User: What is the target, and where does the binder sit?

Model: It is a glutathione transferase from the grass family, Poaceae, possibly just one domain. The site spans mainly helical surfaces, with neighbouring loops and strands.

User: The target sequence is: MAVKVYGWTISPFVSRVLLCLEEAGVDYELVSMSRDTGDHRHPDHLARNPFGEVPVLEDGDLTLFESRAIARHVLRKYKPELLGSGSLEQSAMVDMWVEVEAHRMEPLAGAIAVECIVAPVLHGRERNQAVVDENVEKLKKVLEVYEARLA

The starting design, a 65-residue minibinder, is: MSEEAKKLLLLFPYDPVVLSIFFPGKSKEEVEQIAREAFLAVKNATPEEYKEFIREVVEFLRERR

Co-folded model of the target and the binder:
């Protein structure tokens, strides 16, 4: 059975899932949905994900939402070496940095992207510069931690 | 649309600070404009175009390892 991913092209959360599938060499179908026609609010999709969000993965009888959980499933099943399967310590370190990205980076980067790109391009709304500036300052501090680790 | 911009849209929510690291010779305004152009282009991509774009990003990341 082919793996299916439900979503639309502009979602970075859909991109996260597709990147993992391509990296693992998994054959999959992207079932294209339209935000404009409300496909994510359709009863069929709400049965897959009660929050009405994308992405959703179908892998055999498994239906899964939350892009980070989907990514872990894909890698655990199809390319476990990328999750640090060589030892418990390596796996714990991978989990730690995934949580850092989820809690310390994504909310800041997402708020900036909403104001700089999504609001003006999709909604015709002027960005809130105070929100952008605040999140940029916080994000710079997070990036300093990443830079120190990679040095 | 620039191929580099397409890859950056997929790697992160588009953020002038983060993306300026990948475009060191460009201002935040220039990077933001690149992001908007890439966002619009990807918004209308067919499923097949989008999957190919993802493959290009995977190859880009593999080259950085």

What kind of evidence is there?

Model: All structures and binding effects here are computed, and none is measured.

User: Does V17T+K43E+K51L make this a weaker binder?

Model: Yes, it is predicted to be weaker. In the starting design, binder Val17 rests on target Val136 and Lys140, Lys43 on target Ile10 and Leu122, and Lys51 hydrogen-bonds to the backbone of target Tyr28. Leucine's side chain cannot make that bond, but the variant has no reliable pose, so the cause is uncertain.

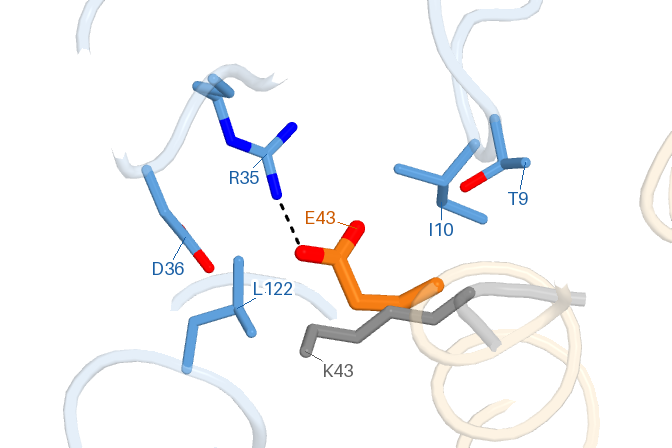
K43E is shown near target Ile10 and Leu122, with the old side chain gray, the new one orange and target residues blue. Dashes in these pictures mark polar contacts in a single prediction; the text counts only contacts that most of the models share.

User: Give the expected outcome of E32M+R62K relative to the running best.

Model: Binding is likely impaired, with no dependable pose. Binder Glu32 forms a salt bridge with target Arg127, and binder Arg62 with target Glu23. Methionine removes one charge, while lysine keeps the other with shorter reach; either could matter.

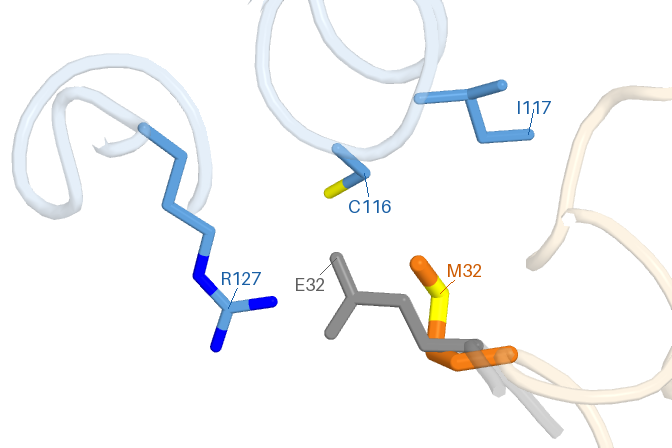
E32M is shown with target Cys116, Ile117 and Arg127.

User: Would I54A+R55M bind better or worse?

Model: Worse, by prediction, and its placement is uncertain. Binder Ile54 nestles among target Ser15, Leu18, Leu19 and Glu22, while binder Arg55 pairs with that glutamate. Losing both bulk and charge from the fourth helix plausibly loosens it.

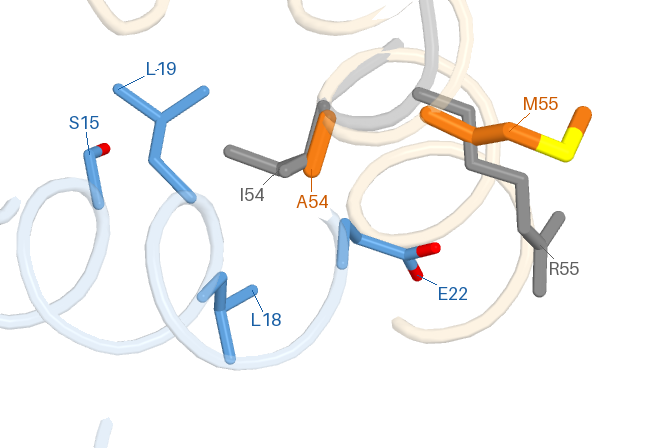
I54A+R55M is shown with target Ser15, Leu18, Leu19 and Glu22.

User: Does L40I weaken binding?

Model: No, it is predicted to be equivalent. Binder Leu40 lies against target Val121, which isoleucine only grazes. New contacts from binder Val17 to target Ile112 and binder Ile21 to target Leu143 may compensate. The starting design remains the running best.

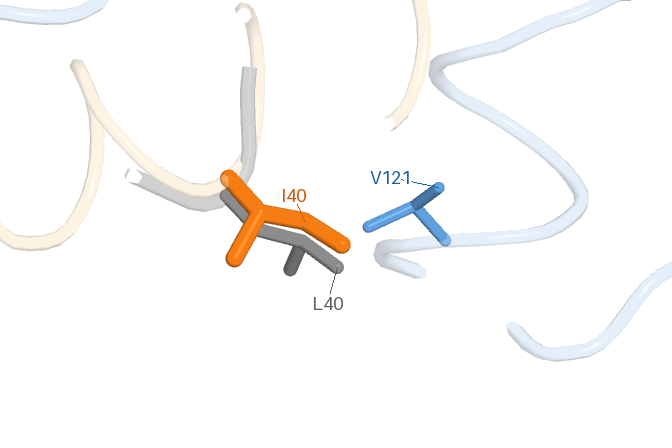
L40I is shown beside target Val121.

User: What is expected of P13V+V17F+E32H?

Model: Probably impaired binding, without a trustworthy pose. Binder Pro13 touches target Ala109, and valine would make that loop less rigid. Phenylalanine may crowd target Val136 and Lys140, and histidine cannot replace the negative charge facing target Arg127. These effects cannot be separated.

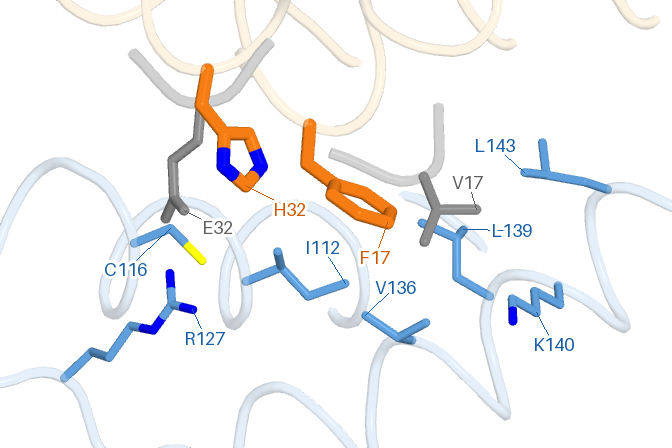
V17F and E32H, with the variant laid onto the earlier design's pose, are shown near target Arg127, Val136 and Lys140.

User: Is V58D+R65L better or worse than the running best?

Model: It is modelled as worse, with no settled pose. Binder Val58 packs against target Glu23, and binder Arg65 forms a salt bridge with it. Adding a negative charge there while removing a positive one probably creates repulsion.

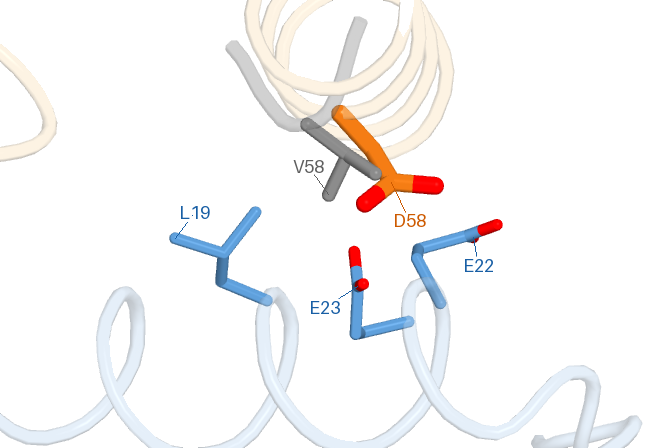
V58D is shown with target Leu19, Glu22 and Glu23.

User: Does P13N+V42L give a weaker binder?

Model: Not weaker; it is predicted to be stronger and becomes the running best. Binder residue 13 shifts from target Ala109 to Pro12. Binder Leu42 keeps the backbone hydrogen bond to target Thr9 but loses valine's packing there. Asparagine may let the loop settle differently, though neither substitution is tested alone.

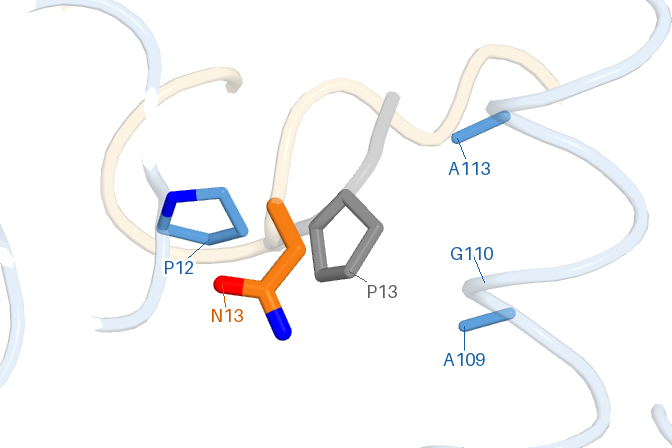
P13N is shown with target Pro12, Ala109, Gly110 and Ala113.

User: Give the expected outcome of V57A.

Model: Likely comparable, so it is not kept. The smaller alanine scarcely reaches target Leu19, where valine packs. Binder Leu11 takes up contact with Leu19 as binder Leu10 lets go of it and target Ser15, and binder Tyr14 gains a hydrogen bond to target Ile10. The interface appears able to adjust.

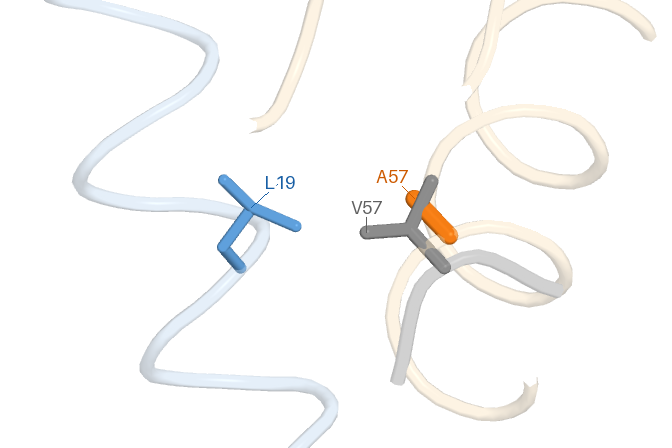
V57A is shown beside target Leu19.

User: Would F12T bind better or worse?

Model: Better, in the predictions, and it is carried forward. Neither side chain at this first-helix position steadily touches the target, so the effect is presumably indirect. Binder Tyr14 gains a hydrogen bond to the backbone of target Ile10 and packs on target Pro12, while binder Tyr50 also reaches Ile10. Binder Asn13, Val17 and Leu42 give up their links to target Pro12, Val136 and Thr9, respectively.

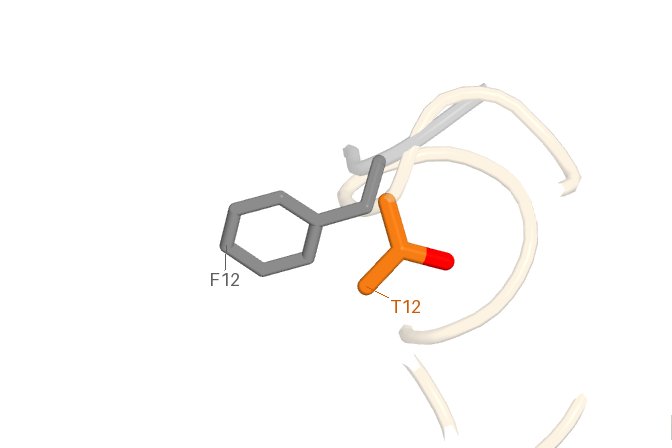
F12T is shown with no target residue close enough to draw.

User: Does L8H+L10I+G25D weaken binding?

Model: Yes, weaker binding is expected. Binder positions 8 and 25 have no lasting target contact before or after, and position 10 goes from packing on target Ser15 to brushing it and Leu19. Binder Tyr14 loses its hydrogen bond to target Ile10 and binder Tyr50 its packing there, which new bonds to target Thr9 apparently do not offset.

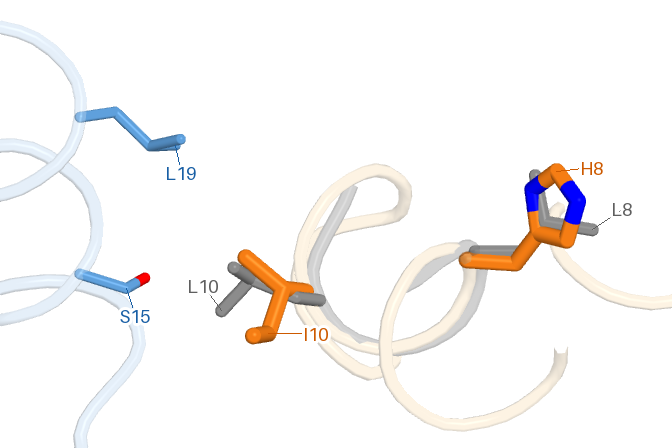
L10I and L8H are shown with target Ser15 and Leu19.

User: What is the expected outcome of R36E+F39Y+I54Y?

Model: Likely severely impaired, with no credible pose. Binder Arg36 hydrogen-bonds to the backbone of target Cys116, which glutamate is ill suited to do. Binder Phe39 sits among target Ile10, Ile117, Val118, Val121 and Leu122, a greasy setting for a hydroxyl. Tyrosine at binder position 54 may also be too large beside target Leu18 and Leu19.

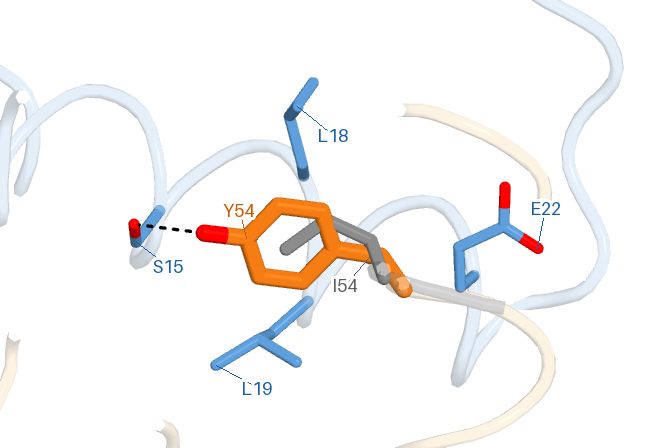
I54Y is shown with target Ser15, Leu18, Leu19 and Glu22.

User: Would D15P+L40I do better or worse?

Model: The prediction is worse. Binder Pro15 touches target Ala109 and Ile112 as aspartate does, and binder Ile40 sits closer to target Val121. However, binder Pro16 and Val17 lose target Ile112, and Pro16 also loses target Ile117. Since L40I alone was neutral earlier, a stiffened loop is the likelier cause.

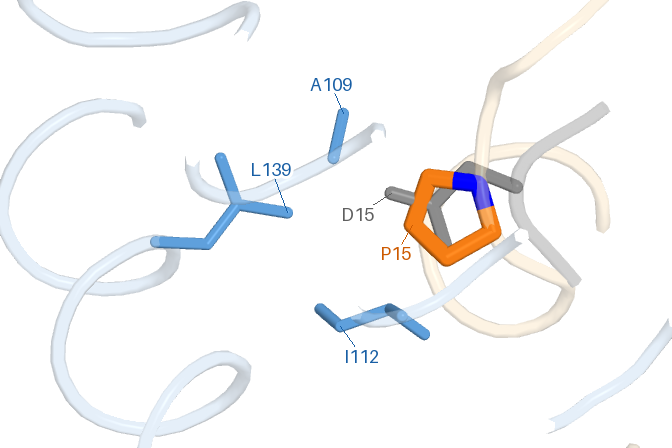
D15P is shown with target Ala109, Ile112 and Leu139.

User: Is D15P+K43M a weaker binder?

Model: Yes, it is predicted to be much weaker. Binder Met43 adds target Ile10 to lysine's contact with Leu122, and binder Pro15 keeps aspartate's partners. Yet binder Tyr14 loses its hold on target Ile10 and Pro12, perhaps because the adjacent proline constrains it.

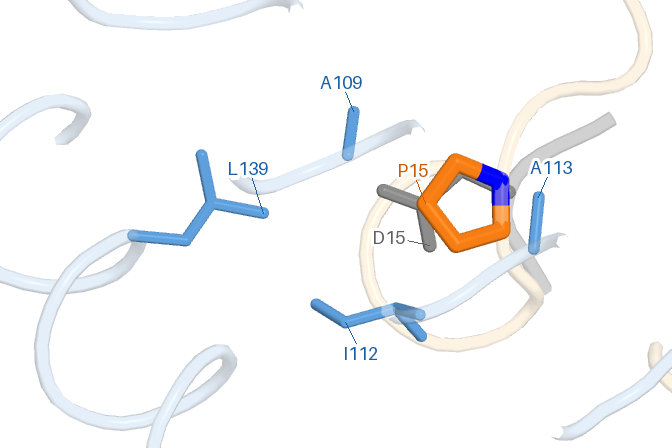
D15P is shown with target Ala109, Ile112, Ala113 and Leu139.

User: Give the expected outcome of P47F+R55E+R62F.

Model: Likely greatly impaired, with no reliable placement. Binder Pro47 rests on target Ser32, while binder Arg55 and Arg62 pair with target Glu22 and Glu23. The variant removes both positive charges and points a negative one at this acidic patch, a plausible reason for the drop.

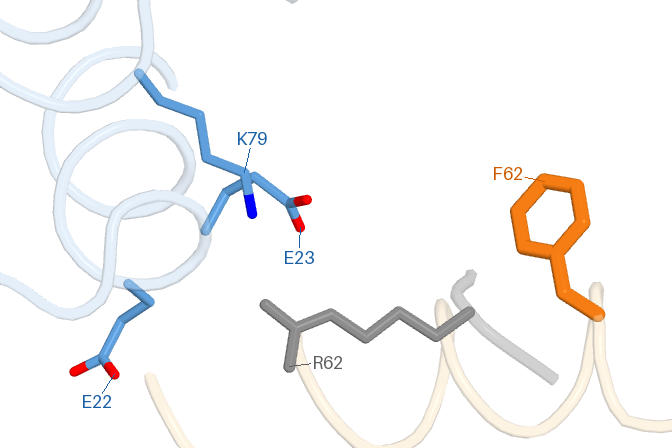
R62F, with the variant laid onto the earlier design's pose, is shown near target Glu22, Glu23 and Lys79.

User: Would D15P+V18L bind better or worse?

Model: Worse, as modelled. Binder Leu18 skims target Leu139 as valine does, and now Leu143 too. Binder Pro15 retains target Ala109 and Ile112, but binder Tyr14 again lets go of target Ile10 and Pro12. Suspicion falls on proline, though it is never tried alone.

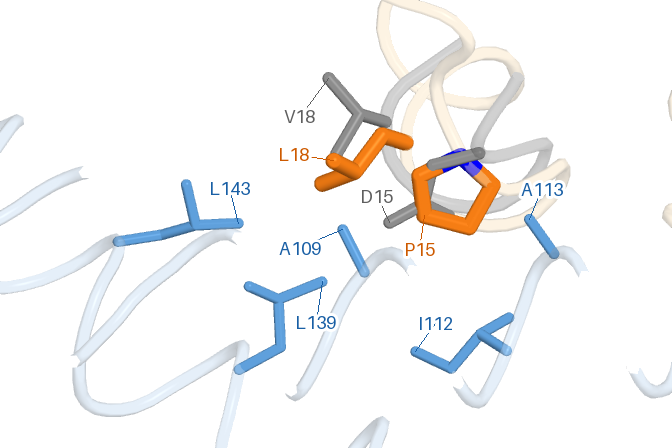
D15P+V18L is shown with target Ala109, Ile112, Leu139 and Leu143.

User: Does L8H+L40I make binding weaker?

Model: Yes, according to the predictions. Binder Ile40 packs more closely on target Val121 and binder Arg65 regains its salt bridge with target Glu23, while binder Pro16 loses target Ile117. Binder His8, like leucine, makes no steady contact. The contacts do not clearly explain this result.

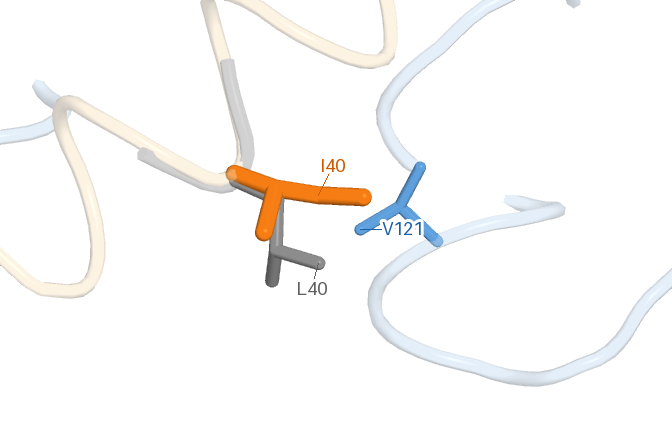
L40I is shown next to target Val121.

User: What is expected of V18L+R36Y+A45E?

Model: Likely improved binding, making it the running best. Binder Leu18 now packs against target Leu139 and Leu143, where valine hardly reaches. Binder Tyr36 keeps target Val121 but gives up arginine's contacts with Cys116, Ile117 and Pro120; it also removes a positive charge near target Arg127. Binder residue 45 still just grazes target Thr9. Better packing and less repulsion could both help, but neither is isolated.

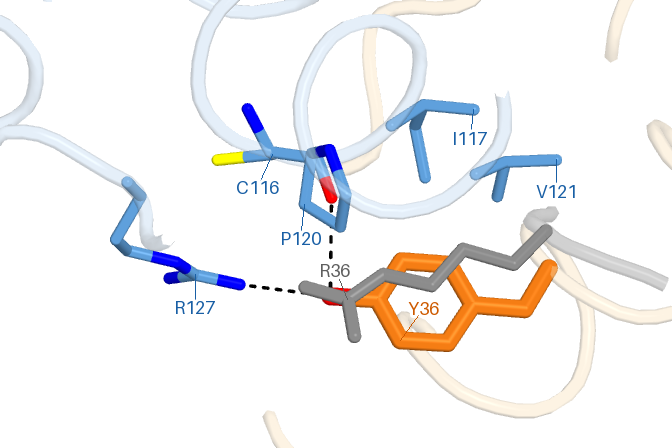
R36Y is shown with target Cys116, Ile117, Pro120, Val121 and Arg127.

User: Which design is best overall?

Model: That one, carrying F12T+P13N+V18L+R36Y+V42L+A45E. It is predicted to bind far better than the start, with a confidently modelled interface.

Its sequence is: MSEEAKKLLLLTNYDPVLLSIFFPGKSKEEVEQIAYEAFLALKNETPEEYKEFIREVVEFLRERR

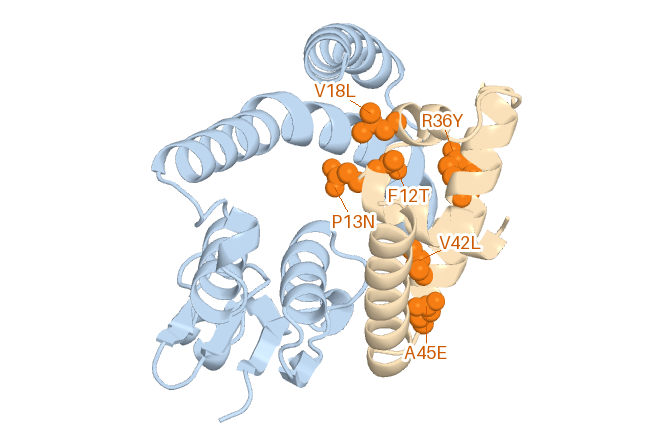
The final complex is shown with the target pale blue, the binder pale orange and side chains that differ from the start as orange spheres.

User: What does this target want from a binder?

Model: The predictions favor hydrophobic packing flanked by complementary charges. Binder Phe39 covers the nonpolar patch of target Ile10, Ile117, Val121 and Leu122, binder Leu18 reaches target Leu139 and Leu143, and binder Ile54 fits against target Leu18 and Leu19. Binder Tyr14 and Tyr50 combine ring packing with hydrogen bonds to target Ile10 and Ser15, and binder Lys51 bonds to the backbone of target Tyr28.

They also favor positive side chains at binder positions 55 and 62, facing target Glu22 and Glu23, and a negative one at 32, facing target Arg127. Threonine beats phenylalanine at binder position 12, while 40 and 57 tolerate modest changes in isolation.

On the binder, they argue against acids at 55 or 58, proline at 15, histidine at 8, and much smaller or larger residues at 54. Those warnings come from combined substitutions, so each remains an inference.